# Shaping a nanobody against a Bacteroidota host attachment protein

The target is a host attachment protein from Bacteroidota, or possibly one domain of it. The site combines helices, strands and loops, with aromatic side chains set among charged ones.

Target sequence: MKTTKKLGIWMDHSMAHLMEFTSKHFEIETIESKLNNQEKNTNSAKSENSNFSKEKKQLFDYYKKIGEAIKNYKRVILFGPTDAKIELFNFLSEDTRFLKIKFEIKDTDKMTENQQHSFVKEYFSRA

Starting nanobody (VHH): DVQLVESGGGLVQPGGSLRLSCAASGFTIDDYNMGWFRQAPGKEREFIGSILRGTSRTFYAVSEKGRFTISRDNSKNTLYLQMNSLRPEDTAVYYCAAMRWLGYLGDSYWGQGTLVTVSS

Computed backbone of the complex, before any changes:
Amino acid sequence: MKTTKKLGIWMDHSMAHLMEFTSKHFEIETIESKLNNQEKNTNSAKSENSNFSKEKKQLFDYYKKIGEAIKNYKRVILFGPTDAKIELFNFLSEDTRFLKIKFEIKDTDKMTENQQHSFVKEYFSRA
Amino acid sequence: DVQLVESGGGLVQPGGSLRLSCAASGFTIDDYNMGWFRQAPGKEREFIGSILRGTSRTFYAVSEKGRFTISRDNSKNTLYLQMNSLRPEDTAVYYCAAMRWLGYLGDSYWGQGTLVTVSS
Repeated sequence: MKTTKKLGIWMDHSMAHLMEFTSKHFEIETIESKLNNQEKNTNSAKSENSNFSKEKKQLFDYYKKIGEAIKNYKRVILFGPTDAKIELFNFLSEDTRFLKIKFEIKDTDKMTENQQHSFVKEYFSRA
Repeated sequence: DVQLVESGGGLVQPGGSLRLSCAASGFTIDDYNMGWFRQAPGKEREFIGSILRGTSRTFYAVSEKGRFTISRDNSKNTLYLQMNSLRPEDTAVYYCAAMRWLGYLGDSYWGQGTLVTVSS
């Protein structure tokens, strides 16, 4: 059975809510970044370089995990209040597996979970 | 050493057109995903679109669909934004960016911006 897979992703640098849209219901997955869980070093003088490399690795792991979760979707709407969605798109643009996915981006304000669900439902109902 | 300079902003009437330029020095723009952003007074910075490094592929935010066109001239190391059917709500400072590794925007090269005012 072949269906068109549609996904909404509300995200910032801390977490992504993946909301699979079907004709009858949502399935929801949350992927968290470890960015907000950075621990302080025992040596603050070195933490700028260490934190910079750790921050980039945490973002890499976060975007890679999102990419693996979405690789079989046909349409993806990325939305949310930060530049994380743009960074994710740029990250995925380096990998040919994602060239078939139709990505769209919408800058939005901060949203409650109910608002996120309504956005995805409305967005894909207009199709 | 590394610099992006936007130009071409100004006053334009509703329904008009304007072409913005972003000249880069100190690096080759084809090596980066290049993007256009804008910020209206009192609002958050908004993504307009990007052109992918090493390709002619462009990508636009939903709200800008159909009115704006991004292009790149590698021989001039310059990015362009063609804006058509301008409206007063397009009034903003327009920025270009070279998006570095992972596209992390906190690490990107940014221009100083060029003001576009759409008004009668």

Every structure and binding outcome here is a computed prediction, not a measurement. Numbering runs sequentially along each chain, not by an antibody scheme. Each round edits the best design so far, called the reference.

## CDR2 and CDR3 against the helices

Round 1 makes L52S, L102D and D107V. Binder Leu52 rests on target Phe89 and Ser93, binder Leu102 on target Lys56, and binder Asp107 has no steady partner. What these edits do is sharply reduce predicted binding. The variant cannot be placed reliably on the target, perhaps because two hydrophobic contact residues turn polar at once.

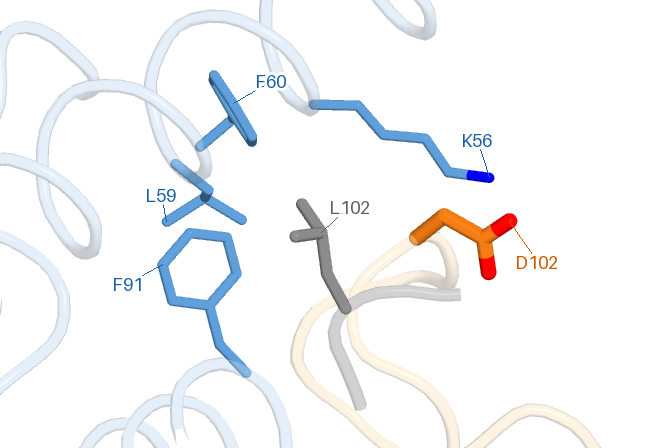
L102D laid onto the earlier pose, with the old side chain gray, the new one orange, and target Lys56, Leu59, Phe60 and Phe91 blue. Only one of the repeated predictions is pictured each time, with dashes for its possible hydrogen bonds; the text goes by what most predictions agree on, which may be fewer bonds.

Round 2 tries S56D, Y104R and G106Y. Of the old residues, only Tyr104 holds a contact, with target Leu59. Predicted affinity goes up, and this becomes the reference. Arg104 lies on target Phe60 and forms a salt bridge with Asp61, despite the nearby positive Lys57. Tyr106 meets target Glu87 and hydrogen-bonds to Asn90, and binder Trp101 gains contacts with both. Binder Asp56 finds no partner, so the CDR3 edits are the likelier contributors.

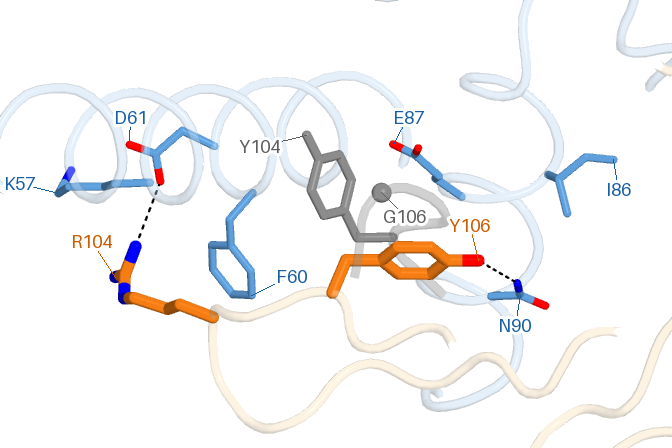
Y104R and G106Y near target Phe60, Asp61, Glu87 and Asn90, with the old binder laid onto the new pose.

Round 3 brings R104Y, L105G and Y106I, replacing those two CDR3 residues along with Leu105, which leans on target Lys56. Under these edits, modelled affinity moves downward. The pose shifts, and Gly105 only grazes the target. Tyr104 still reaches target Phe60 but cannot form a salt bridge, while Ile106 loses target Asn90. The missing polar links probably matter.

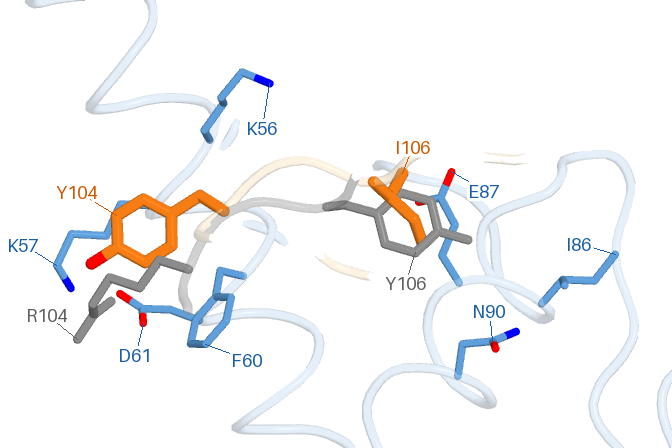
R104Y and Y106I beside target Lys56, Phe60, Asp61, Glu87 and Asn90.

## Binder position 59 and the target strand

Round 4 pairs F59H with Y106L. Binder Phe59 covers target Phe89 and the strand from Phe103 to Ile105, while binder Tyr106 holds target Glu87 and Asn90. The thing to know about this pair is that it weakens the predicted interaction. His59 hydrogen-bonds to the target's Phe103 backbone but covers less of the strand, and Leu106 loses target Asn90. The binder's framework also drops backbone bonds to the strand, so the losses plausibly outweigh the gains.

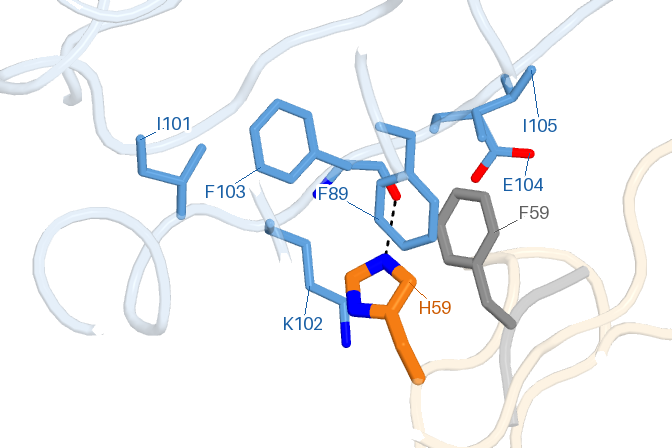
F59H beside target Phe89, Phe103, Glu104 and Ile105.

Round 5 makes F59M, L105I and S108E. Binder Phe59 sits on that same patch, Leu105 touches target Lys56, and binder Ser108 has no steady contact. The prediction comes back stronger, and all three edits carry forward. Met59 nestles against target Phe89 and Ile105, a reasonable home for a flexible hydrophobic chain. Binder Ile105 and Glu108 merely brush the target, while binder Tyr106 picks up target Lys56. These contacts do not clearly explain the gain.

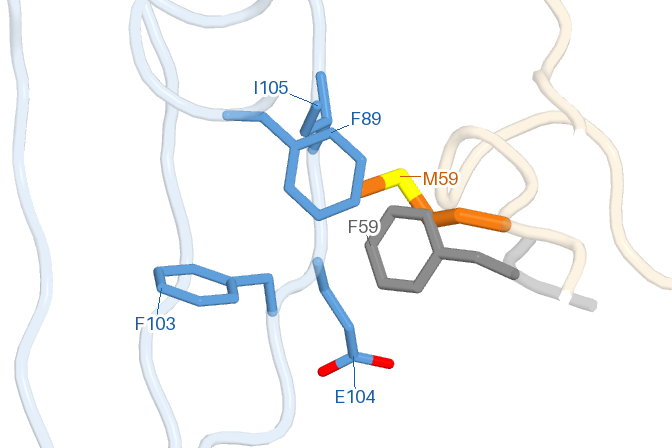
F59M with target Phe89, Phe103, Glu104 and Ile105.

## CDR3 between the helices

Round 6 tries W101R, G103E and I105L. Binder Trp101 lies among target Lys56, Phe60, Tyr63, Asn90 and Phe91 and hydrogen-bonds to the Glu87 backbone. The other two residues only skim the surface. In this variant, the modelled interaction is greatly weakened. The binder shifts, with Arg101 against target Phe91 and Glu94, and Leu105 back on target Lys56. Arginine is probably a poor substitute for a broad ring in this aromatic patch.

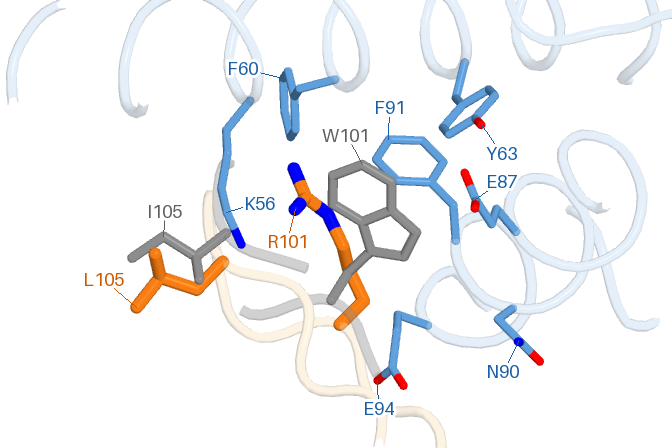
W101R and I105L among target Lys56, Phe60, Tyr63, Phe91 and Glu94.

Round 7 combines N33A, W101N and G103I. Besides Trp101 and Gly103, this replaces binder Asn33, which hydrogen-bonds to target Asn90 and Ser93. What the trio does is cut expected binding steeply. Ala33 and Asn101 hardly reach the target in the altered pose. Ile103 takes over part of the tryptophan's patch, including target Phe60 and Phe91, but apparently cannot compensate.

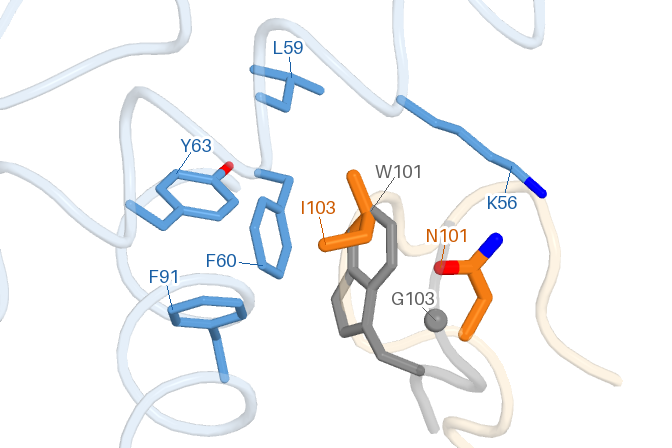
W101N and G103I near target Phe60, Tyr63 and Phe91, with the old binder laid onto the new pose.

## Along CDR3 to its far end

Round 8 makes D107T and Y109L. Binder Asp107 now hydrogen-bonds to target Ser53, and binder Tyr109 rests on target Asn51. Predicted affinity rises, giving a new reference. Thr107 keeps the hydrogen bond and adds packing against target Ser53, while Leu109 stays on target Asn51. Binder Arg45 gains hydrogen bonds to the target loop at Lys46, Ser47 and Asn49.

In this design, the CDR3 backbone pairs with that of target Phe52, Lys54 and Lys56. Threonine favors extended backbones and may support this pairing, though neither edit is tested alone.

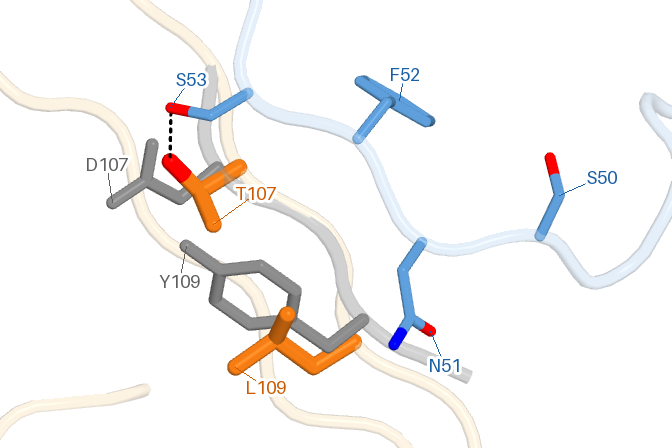
D107T and Y109L along target Ser50, Asn51, Phe52 and Ser53.

Round 9 tries W101F, R104Y and I105G. Trp101 fills the aromatic patch, Arg104 now forms its salt bridge with target Glu55, and binder Ile105 touches target Lys54. Under these edits, computed affinity falls. Phe101 retains only target Tyr63 and Phe91, Tyr104 lacks the salt bridge, and Gly105 loses contact. Binder Arg45 also lets go of the target loop, so the cost is probably shared.

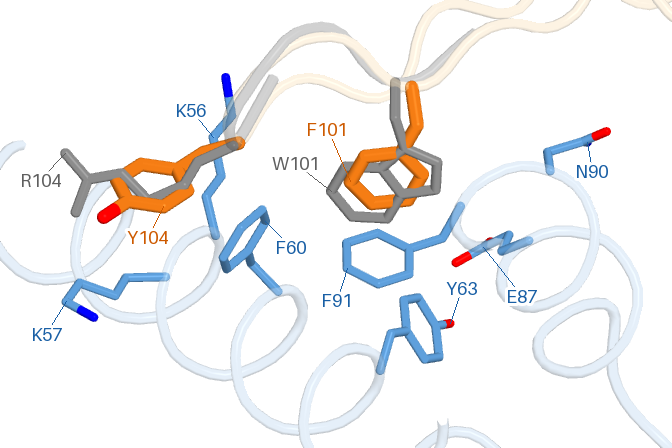
W101F and R104Y with target Lys57, Phe60, Tyr63 and Phe91.

Round 10 brings M59S, R100K and E108W. Met59 touches target Phe89 and Ile105, Arg100 grazes target Glu94, and Glu108 pairs backbones with target Phe52. This set greatly weakens the predicted interaction. Ser59 keeps only target Phe89, and Lys100 has no steady partner. Trp108 lands on target Asp83, Ile86 and Glu87 in a shifted pose, which suggests that its bulk fits poorly along the strand.

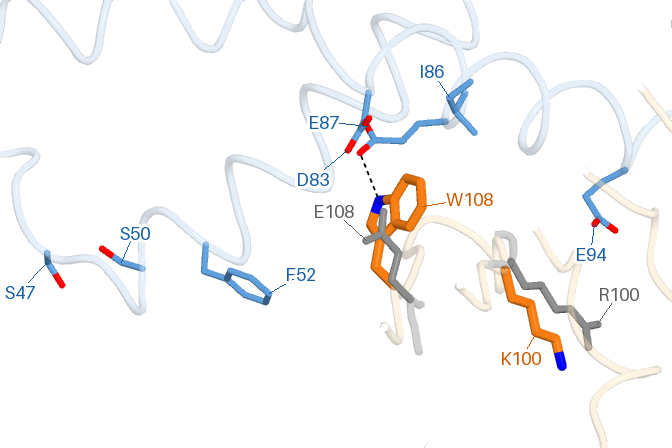
E108W and R100K near target Phe52, Asp83, Ile86, Glu87 and Glu94.

Round 11 makes I105L, Y106E and E108D. The old residues line target Phe52 and Lys54, and Tyr106 also reaches target Glu87 and Asn90. The affinity prediction comes back far lower. The binder moves, and none of the new residues holds a contact. Trading a ring for a negative charge near target Glu87 is one likely cause.

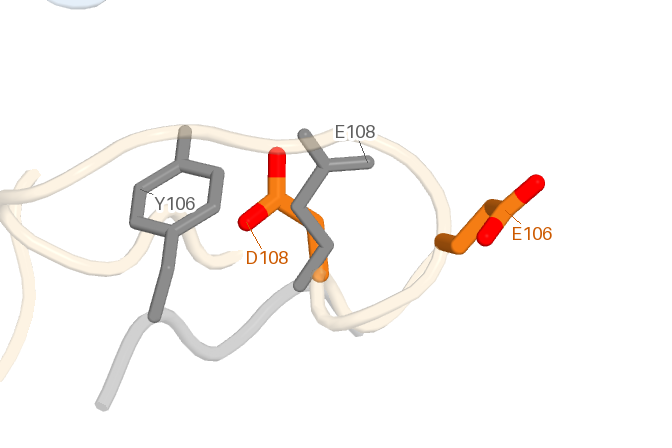
Y106E and E108D, with the old binder laid onto the new pose and no target residue close enough to draw.

## CDR2 and CDR3 across the site

Round 12 tries R53S, R57N and E108K. Arg53 forms a salt bridge with target Glu94, Arg57 hydrogen-bonds to the target's Leu99 backbone, and Glu108 lies along target Phe52. In this variant, the predicted interaction is much weaker. Both CDR2 positions disengage. Lys108 finds a salt bridge with target Asp83 but leaves the strand, and that new pair seems unable to repay the losses.

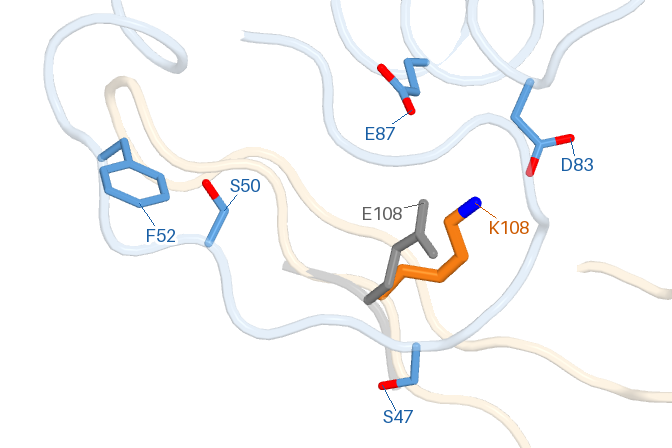
E108K near target Phe52, Asp83 and Glu87.

Round 13 pairs R57G with R104K. Arg57 holds target Leu99, while Arg104 bonds to target Glu55 and the Lys56 backbone. What the pair does is reduce modelled binding. Gly57 loses contact, and Lys104 stays on target Phe60 without either bond. Positive charge alone may not reproduce arginine's reach and hydrogen bonding.

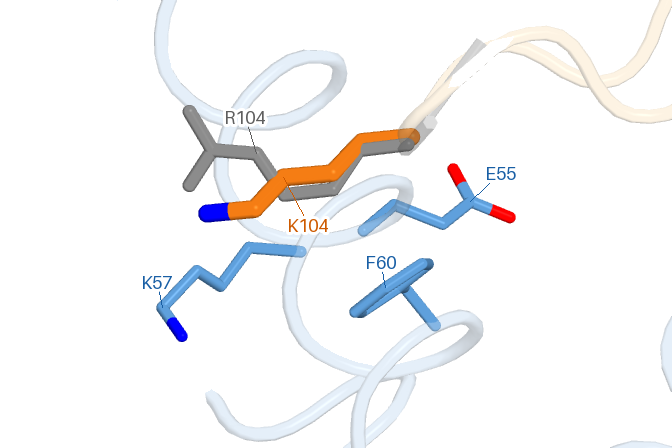
R104K beside target Glu55, Lys57 and Phe60.

Round 14 makes L52T and W101K. Leu52 sits against target Phe89 and Ser93, and Trp101 occupies the aromatic patch. Predicted affinity drops sharply. No reliable binding arrangement emerges, plausibly because both positions give up hydrophobic surface and lysine brings a charge in place of a ring.

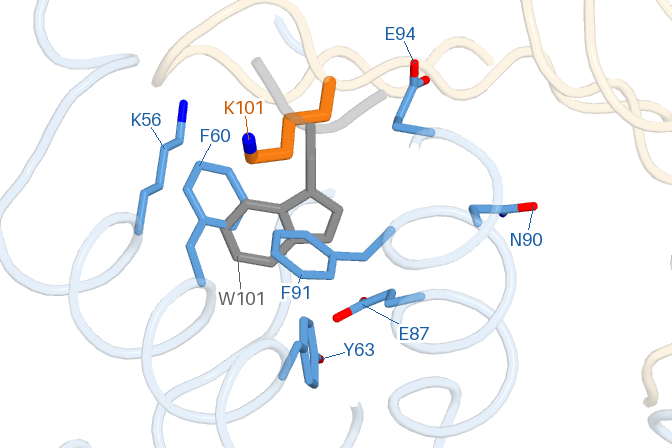
W101K with target Phe60, Tyr63, Asn90 and Phe91.

Round 15 combines R53G, R57Y and R104H, replacing the arginines that meet target Glu94, Leu99 and Glu55, respectively. Under these edits, expected affinity moves down. Tyr57 packs against target Phe89 and Leu99 and bonds to the Ile101 backbone, and His104 keeps the backbone link to target Lys56. However, Gly53 and His104 each forfeit a salt bridge, which probably costs more.

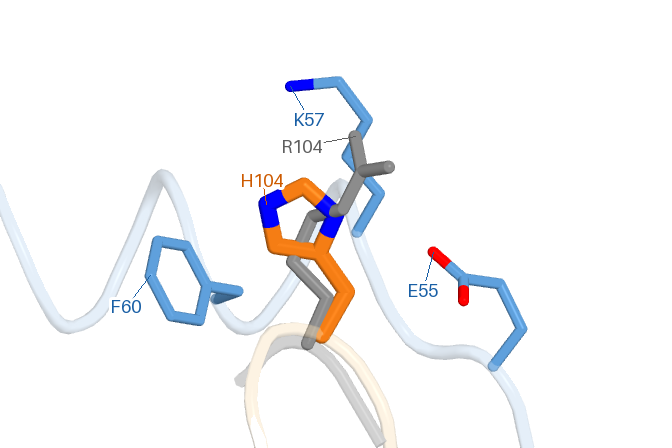
R104H beside target Glu55, Lys57 and Phe60.

Round 16 tries W101F, Y106I and T107S. Trp101 spans the aromatic patch, Tyr106 links the target strand to Asn90, and Thr107 holds target Ser53. The thing to know here is that the predicted interaction weakens greatly. The pose changes, leaving Phe101 by target Phe91 and Glu94, Ile106 barely in contact and Ser107 unengaged. Shrinking both large aromatics likely unseats CDR3.

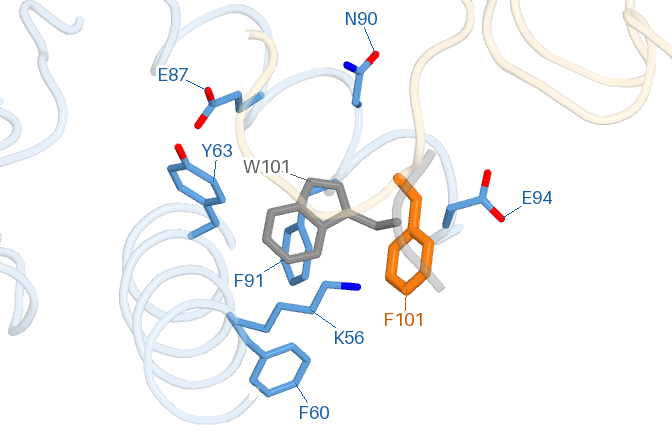
W101F among target Phe60, Tyr63, Phe91 and Glu94.

Round 17 makes L52I, M59F and Y106I. Leu52 and Met59 share target Phe89, and Tyr106 touches target Phe52, Glu87 and Asn90. Computed affinity comes out far lower. Ile52 preserves the leucine's contacts, but Phe59 misses target Ile105. Ile106 keeps a backbone bond to target Lys54 and meets Lys56, yet loses the tyrosine's other partners. Those losses may explain the drop, along with binder Arg45 releasing the target loop, as it does in most variants of this reference.

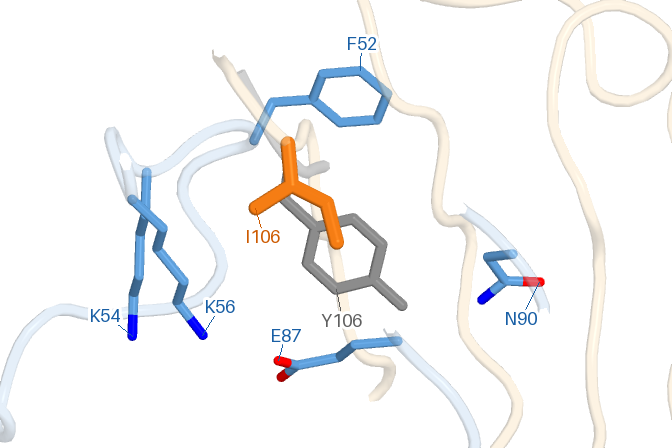
Y106I near target Phe52, Lys54, Lys56, Glu87 and Asn90.

## The whole interface

The best design is the round 8 reference, predicted to bind far better than the start. It carries S56D, F59M, Y104R, L105I, G106Y, D107T, S108E and Y109L.

Final sequence: DVQLVESGGGLVQPGGSLRLSCAASGFTIDDYNMGWFRQAPGKEREFIGSILRGTDRTMYAVSEKGRFTISRDNSKNTLYLQMNSLRPEDTAVYYCAAMRWLGRIYTELWGQGTLVTVSS

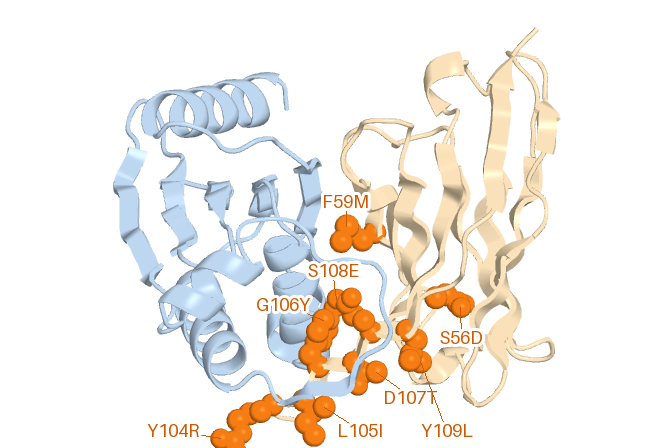
The final complex, with the target pale blue, the binder pale orange and side chains that differ from the start as orange spheres.

Because the edits always come in groups, preferences at single positions are inferences. The predictions favor two large aromatics in CDR3: Trp101 against target Phe60, Tyr63 and Phe91, and Tyr106 reaching from target Phe52 to Asn90. They also favor arginine at binder position 104 for a salt bridge, and an extended run through Thr107 and Glu108 that pairs with the target strand.

In CDR2, the favored pattern is hydrophobic Leu52 and Met59 around target Phe89, with Arg53 and Arg57 reaching target Glu94 and Leu99. Binder Asn33 and Arg45 add hydrogen bonds, while framework Phe37 and Phe47 cover target Ile86.

The changes to avoid, on these predictions, are shrinking or charging the two CDR3 aromatics, making the hydrophobic CDR2 contacts polar, and trading established salt bridges or backbone pairing for a new contact elsewhere.